An antibody Fv against an AlpA family phage regulatory protein

An arginine projected from a helix of the target, an AlpA family phage regulatory protein from Enterobacterales, into the CDR-H3 loop of the starting antibody Fv. All structures and outcomes described here were computed, and none was measured.

Target sequence: MKAQNHSLSALPTTGMIRPKNLALLLGISESTIWRKVKNGTLPRPIKLSERVSAFDAIEINHWLVECRGETL

Starting design: VH: QVQLQQSGPELVRPGASVKMSCKASGYTFTSYFMHWVKQRPGQALEWIGMINPKSGDTTLNQKFRGKATLNVDKSSNTAYMQLSSLTSEDSAVYYCARVDYDADYWGQGTTLTVSS VL: DIQMTQSPASLSASVGETVTITCRASENISNILTWYQQKQGKSPQLLVYNAKNLAEGVPSRFSGSGSGTQFSLKINSLQPEDFGGYFCQHLGLDADTFGGGTKLEVK

Predicted structure:
């Protein structure tokens, strides 16, 4: 079976997620991540240094709940 | 259908300021950032910046800091860009644009001519 | 800032020919690259996003390829409506960067 099981339980619940890793965990392209940031439909990453940005795992998990329309 | 309708052409003197508009329809205005782009005749596009219409927060290309100011009026679904201290280098077509997941929507452009 | 180098700056071709336009990024940008078409006097129109995905309504004779630092837009069997301007764009966190553009003219 070629299908990969991209479990959301593997998504960190705290700490920082680099854009490439977030793309992998969500099963979408890194470009799609950036298009969503640039149109305002994904939380902006935190700039850790001049060339390094990462997403807050708490914000990403909250965003995922909103995408499903669920209340926790 | 998404539409971005920009204000008409402007002819202004050097040193003046100009304010142009981009009226959005066909979608929830506050749900998407609005982008602004400059294109001089026969030249490449330059990204000016973007504004979150819900909060009014802006991100500007460093090149345009002190030149461009972005605002919105949520009640009229309209984004605005003001350009200050105009010079001939500011003569260009200016576009507003909305980026989506797999599509983009562009206004028709506003032509600015800065002439003595 | 990331710099995008697009080539060629201009290109002459006949209907039915196949052409390729390239963009090179100054550093690895993964697949964060879009291609636009712009007819003279008109606003840009999205052709390709995510380096390889055709936007809705774009004919299959267009294809995007590449990742990292080297990207290409290929147009198979040119049609009369394909002549015009083409450019790439990288979506950056702080600023977007556009390629210098390619003018595709009928021979």
């Amino acid at each position: 079976m070629k299908a990969q099981n991209h479990s959301l339980s593997a998504l960190p619940t705290t700490g920082m997620i680099r854009p490439k890793n977030l793309a992998l965990l969500l099963g979408i392209s890194e470009s799609t991540i950036w298009r969503k940031v640039k149109n305002g439909t994904l939380p902006r990453p935190i700039k850790l240094s001049e060339r390094v940005s990462a997403f807050d795992a708490i914000e990403i998990n909250h965003w995922l709940v909103e995408c499903r329309g669920e209340t926790l | 259908q998404v539409q971005l309708q920009q204000s008409g052409p402007e002819l202004v003197r050097p040193g003046a300021s100009v304010k142009m508009s981009c009226k959005a329809s066909g979608y929830t205005f506050t749900s998407y950032f609005m982008h602004w782009v400059k294109q001089r005749p026969g030249q490449a596009l330059e990204w000016i910046g973007m504004i979150n219409p819900k909060s009014g927060d802006t991100t500007l290309n460093q090149k345009f800091r002190g030149k461009a100011t972005l605002n919105v009026d949520k009640s009229s679904n309209t984004a605005y860009m003001q350009l200050s201290s105009l010079t001939s280098e500011d003569s260009a077509v200016y576009y507003c644009a909305r980026v989506d997941y797999d599509a983009d929507y562009w206004g028709q452009g506003t032509t600015l001519t800065v002439s003595s | 800032d990331i710099q995008m180098t697009q080539s060629p700056a201009s290109l002459s071709a006949s209907v039915g020919e196949t052409v390729t336009i390239t963009c090179r990024a100054s550093e690895n940008i993964s697949n964060i690259l879009t291609w636009y078409q712009q007819k003279q006097g008109k606003s840009p129109q999205l052709l390709v996003y995510n380096a390889k995905n055709l936007a809705e309504g774009v004919p299959s004779r267009f294809s995007g390829s590449g990742s990292g630092t080297q990207f290409s837009l290929k147009i198979n069997s040119l049609q009369p409506e394909d002549f015009g301007g083409y450019f790439c764009q990288h979506l950056g966190l702080d600023a977007d960067t556009f390629g210098g553009g390619t003018k595709l003219e009928v021979k």

Antibody residues carry H: for the heavy chain or L: for the light, with sequential numbering along each; target residues have no prefix. The arginine was R35, and the site also held the basic K36, K38, R44, K47 and R51 and a polar stretch from S29 to T32. Each design was made from, and compared with, the best so far, called the template.

The first design, H:D104W, replaced a CDR-H3 aspartate that formed a salt bridge with R35. It was predicted to bind more weakly, and its position on the target was uncertain. Tryptophan adds bulk and cannot balance the arginine's charge, and either could have been responsible.

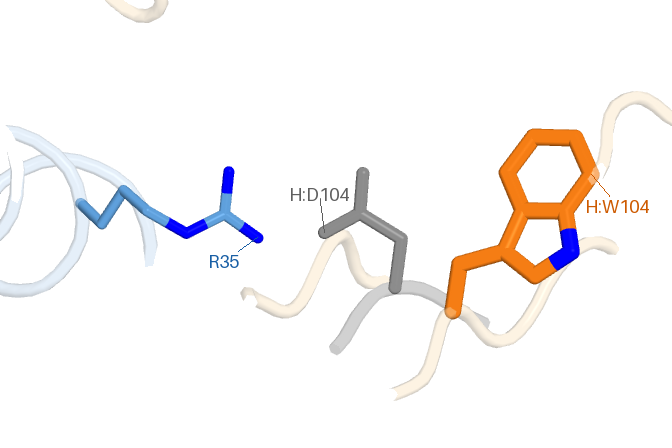
H:D104W overlaid on the template's pose near R35, with the old side chain gray, the new one orange and the target blue. Throughout, dashed lines are the polar contacts of just the one model drawn; the text counts only contacts that most of the models share.

In the same loop, H:D100M changed a residue whose backbone hydrogen-bonded to R35. The swap was predicted to be harmful, and no reliable placement emerged. Methionine has the same backbone groups, so that bond alone did not explain the result; the aspartate may have shaped the loop or complemented the positive surface.

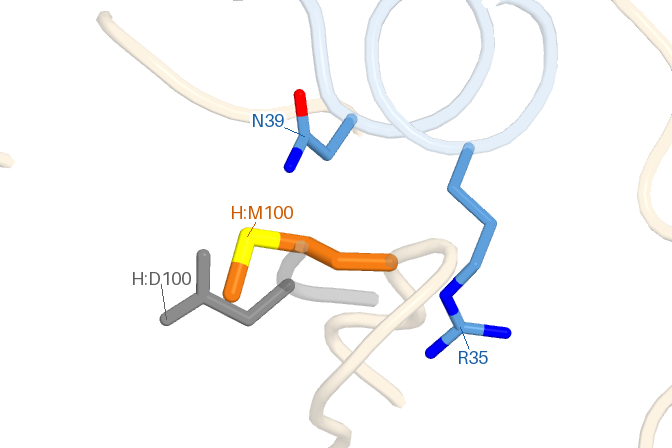
H:D100M overlaid on the template's pose, with R35 and N39.

H:F33A + H:V99L altered two neighbours of N39. H:F33 lay against N39 and G40 and bonded backbone to backbone with N39, while H:V99 touched R35 and hydrogen-bonded to N39 through its main chain. The pair was expected to give a weaker binder. Without a dependable complex, lost aromatic packing and crowding by leucine both remained possible causes.

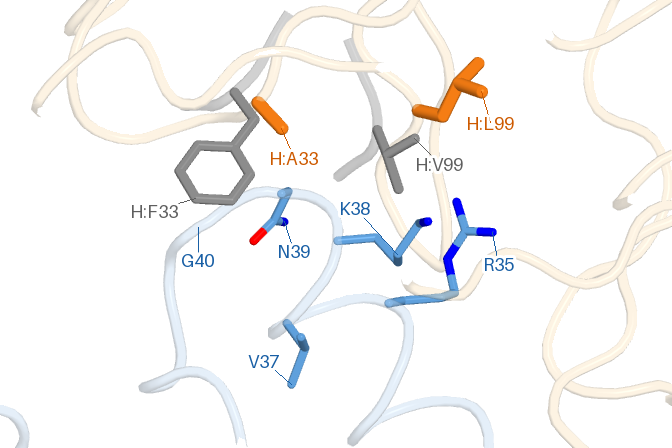
H:F33A + H:V99L superimposed on the template's pose, with R35, K38, N39 and G40.

H:F33Y added a hydroxyl to that CDR-H1 ring over N39 and G40. It was predicted to be harmless but no improvement, and was not adopted. Tyrosine kept the packing and the backbone bond, suggesting that the ring did the work and the hydroxyl added little.

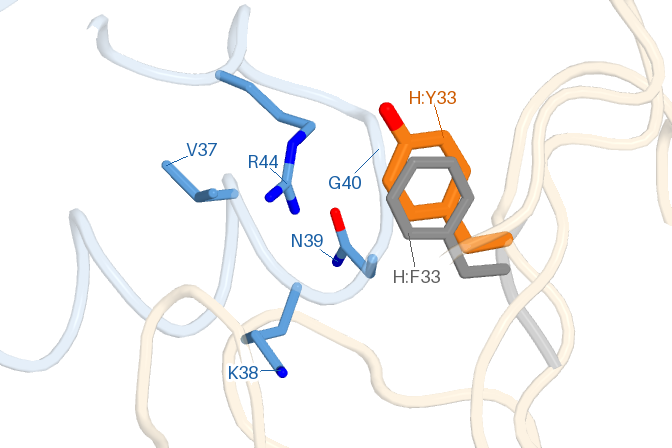
H:F33Y beside V37, K38, N39, G40 and R44.

H:F33T exchanged the same ring for a small, branched, polar side chain. Weaker binding was predicted, and the Fv could not be placed with confidence. Taken with the tyrosine result, this suggested that N39 and G40 suited a broad aromatic face, which can lie close against a glycine.

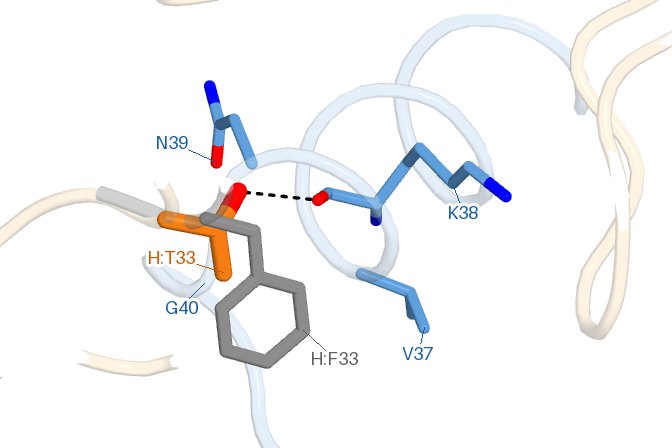
H:F33T with V37, K38, N39 and G40.

H:Y101D + L:L93Y involved both chains. H:Y101 had rested on T32, its backbone bonded to R35, and L:L93 in CDR-L3 had packed against W34, R44 and P45. This design was predicted to bind more tightly and became the template. H:D101 kept the backbone bond and lay against K36, forming a salt bridge. L:Y93 extended its packing to K47 and S53 and hydrogen-bonded to R44 and the P45 backbone, while L:L91 gained contact with K38. Either the charge pair or the larger ring could have supplied the gain.

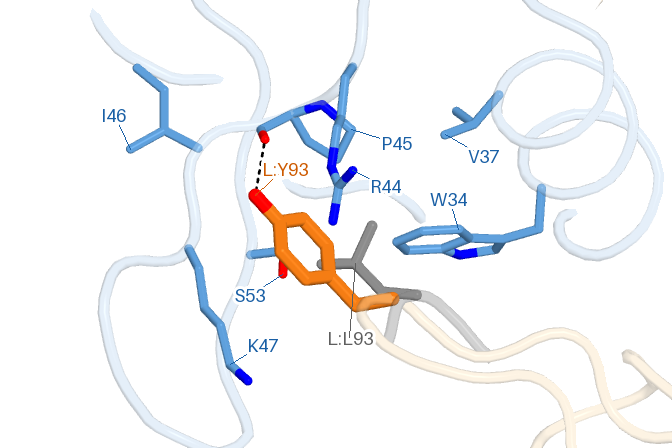
L:L93Y among W34, R44, P45, K47 and S53.

L:D94Q neutralised an aspartate that, in the new template, formed salt bridges with R44 and K47. The result was expected to be a much weaker binder, with no trustworthy binding geometry. Glutamine can hydrogen-bond but carries no charge, so these basic residues probably needed an acidic partner.

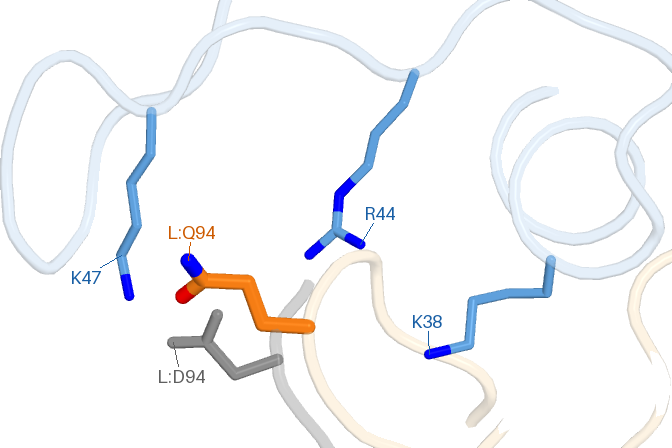
L:D94Q overlaid on the template's pose, with K38, R44 and K47.

Next came H:F33Q + H:H35D + H:D100I + L:N50L. It replaced the ring over N39 and G40, a histidine that touched K38 and bonded to its backbone, an aspartate whose backbone held R35, and a CDR-L2 asparagine hydrogen-bonded to S29, S31 and T32. Together the swaps were predicted to be very harmful. The modelled complex was unreliable, and with so much of the interface disturbed, no single swap could be blamed.

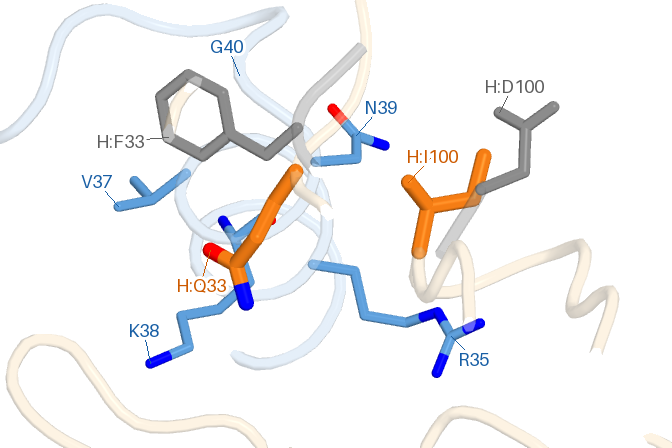
H:F33Q + H:D100I superimposed on the template's pose, with R35, K38, N39 and G40.

In H:M50Y + H:D100Q + H:D101Q + L:N50H, the methionine had only grazed K38. Both aspartates had bonded to R35 through their backbones, H:D101 also pairing with K36, and the asparagine had engaged S29, S31 and T32. The design was predicted to bind far more weakly, and its new contacts could not be established. Losing negative charge and adding bulky rings were both plausible reasons.

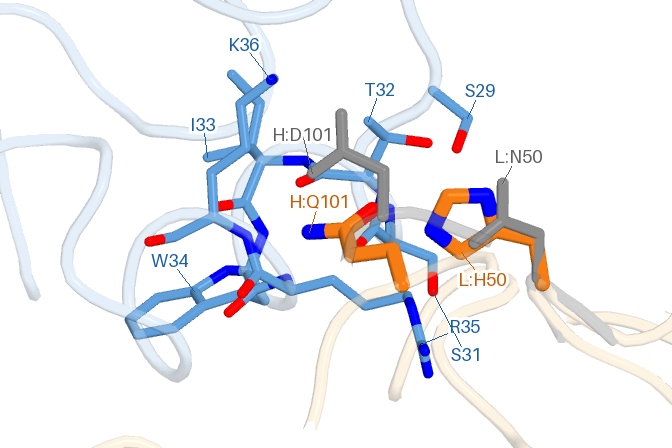
H:D101Q + L:N50H overlaid on the template's pose, with S29, S31, T32, R35 and K36.

L:Y93L restored leucine where tyrosine had spanned W34, R44, P45, K47 and S53. The reversal was predicted to be harmless, though with no gain the template kept tyrosine. Leucine touched only W34, R44 and P45, and the hydrogen bonds disappeared. Those extra contacts apparently counted for little, which pointed to H:Y101D as the main source of the earlier improvement.

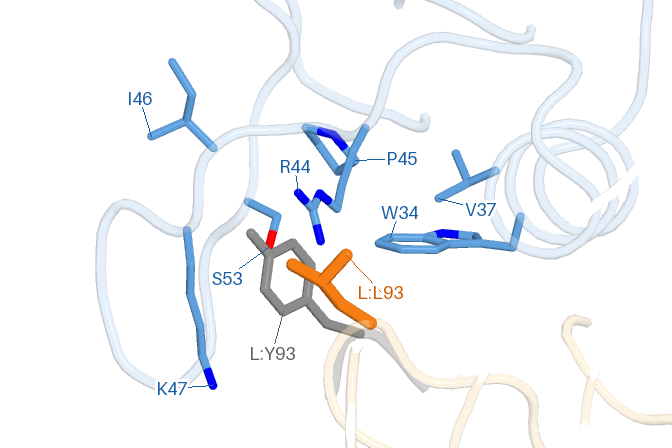
L:Y93L with W34, R44, P45, K47 and S53.

L:I32V + L:N53K + L:L91M + L:A95L stayed within the light chain. L:I32 had packed against E30, S31 and W34, and L:L91 against R35 and K38; the other two had no consistent target contact. This combination was expected to be a stronger binder and was carried forward whole. Valine and methionine kept their predecessors' partners, L:K53 made no lasting contact, and L:L95 just brushed K38. A subtly better fit was possible, but the contacts did not explain the gain.

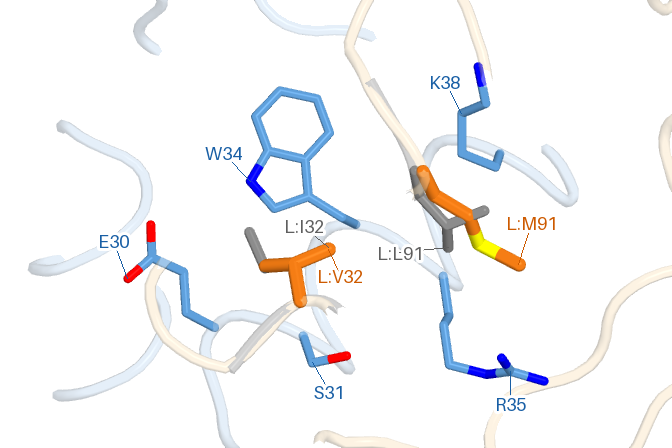
L:I32V + L:L91M beside E30, S31, W34, R35 and K38.

L:N31D put an acid in place of a CDR-L1 amide that hydrogen-bonded to the backbone of the target's S31. The swap was predicted to be helpful and joined the template. Aspartate retained that bond, packed against S31 and added a hydrogen bond to S29. A carboxylate is a strong hydrogen-bond acceptor, which probably suited this serine-bearing patch at the start of the helix.

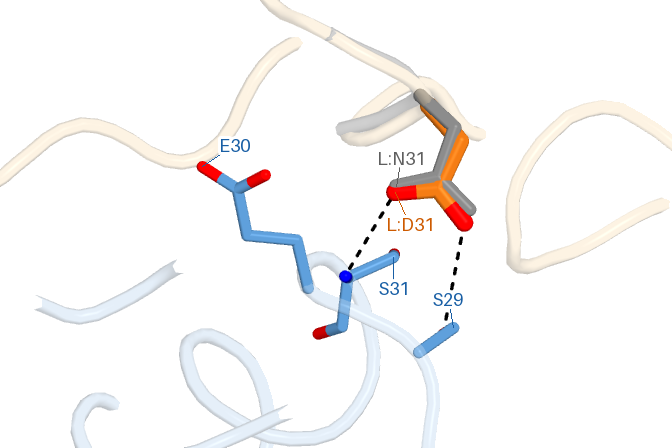
L:N31D with the target's S29, E30 and S31.

H:S31Y + H:D100L + L:S30G + L:D96N followed. H:S31 had lightly touched N39, G40 and T41, the H:D100 backbone had bonded to R35, L:S30 had hydrogen-bonded to E30, and L:D96 had formed a salt bridge with K38. Much weaker binding was predicted, with no well-defined complex. Removing two acids from a binder facing a basic site was a likely contributor, though the swaps were not separated.

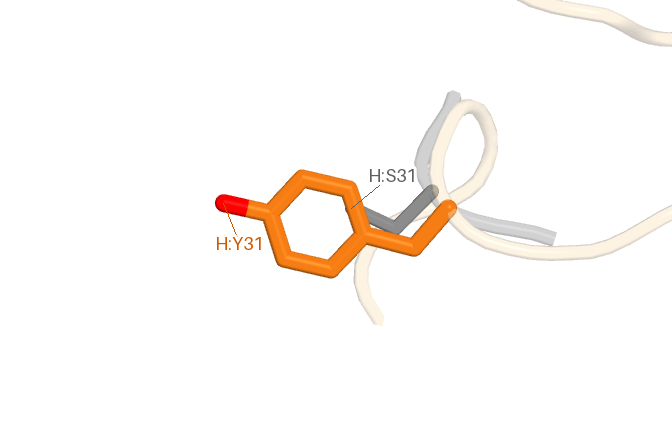
H:S31Y overlaid on the template's pose, with no target residue near enough to draw.

H:A103Q + L:L33V + L:N50L + L:D94G replaced an alanine whose backbone bonded to R35, a leucine in marginal contact with S31, the asparagine serving S29, S31 and T32, and the aspartate bridging R44 and K47. The set was predicted to be strongly harmful. H:Q103 kept its backbone bond, L:V33 lost steady contact, L:L50 merely packed against S31, and L:G94 offered only a backbone bond to K38. Elsewhere, L:D31 lost its S29 bond and S31 packing, and L:Y93 its packing on R44. New contacts from H:D101 to N39 and L:V32 to E30 apparently could not offset the lost salt bridges and hydrogen bonds.

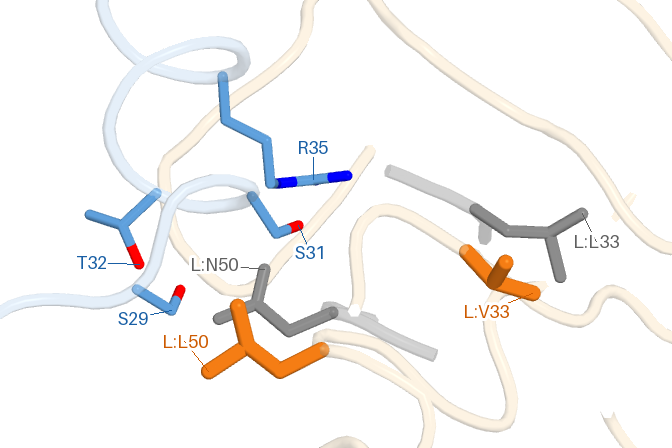
L:N50L + L:L33V near S29, S31, T32 and R35.

H:D101G + L:L33M changed the aspartate paired with K36 and the leucine that skimmed S31. The design was expected to be a far weaker binder. Glycine preserved the backbone bond to R35 but lost the salt bridge and packing with K36, while methionine skimmed S31 as before. The missing acid seemed the likelier cause, although a looser loop or the methionine could have contributed.

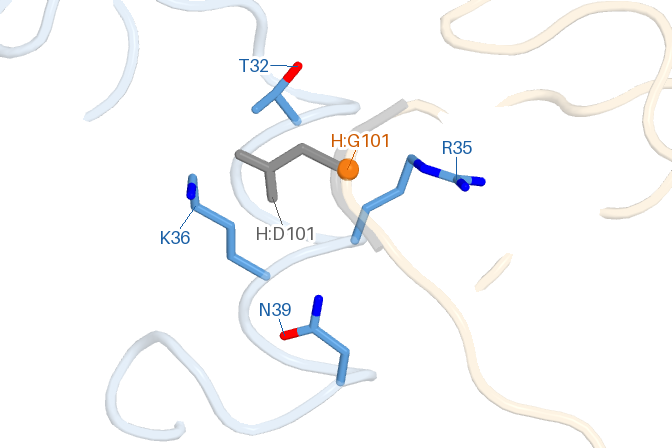
H:D101G with T32, R35, K36 and N39.

The best design overall carried H:Y101D + L:N31D + L:I32V + L:N53K + L:L91M + L:L93Y + L:A95L. It was predicted to bind far more tightly than the starting Fv, with moderate confidence in the modelled interface.

Final design: VH: QVQLQQSGPELVRPGASVKMSCKASGYTFTSYFMHWVKQRPGQALEWIGMINPKSGDTTLNQKFRGKATLNVDKSSNTAYMQLSSLTSEDSAVYYCARVDDDADYWGQGTTLTVSS VL: DIQMTQSPASLSASVGETVTITCRASENISDVLTWYQQKQGKSPQLLVYNAKKLAEGVPSRFSGSGSGTQFSLKINSLQPEDFGGYFCQHMGYDLDTFGGGTKLEVK

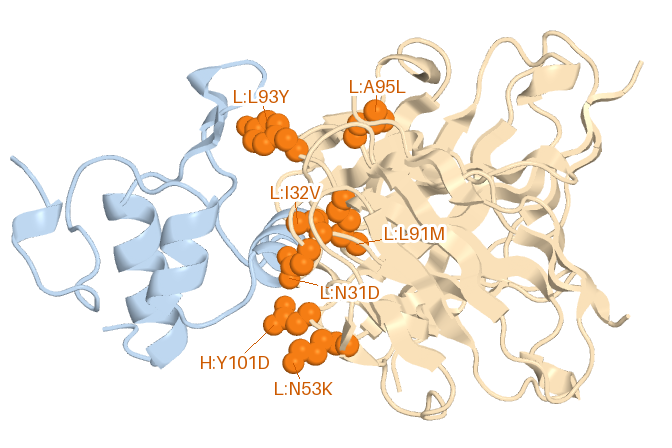
The whole final complex, with the target pale blue, the binder pale orange and side chains that differ from the start as orange spheres.

The predictions favored acids facing the target's basic side chains: H:D104 at R35, H:D101 at K36, and L:D94 at R44 and K47. L:D96 at K38 fitted that pattern but was changed only alongside other residues, and L:E27 at R51 was never varied. They also favored keeping H:D100 within the CDR-H3 backbone that surrounded R35. Toward S29, S31 and T32, small hydrogen-bonding side chains were preferred, namely aspartate at L:31 and, on the evidence of combined swaps only, asparagine at L:50.

For packing, the predictions favored an aromatic ring at H:33 over N39 and G40, and accepted leucine or tyrosine at L:93 against W34, R44 and P45. They argued against shrinking the H:33 ring and, most consistently, against neutralising interface aspartates: every design that removed one was predicted to bind more weakly.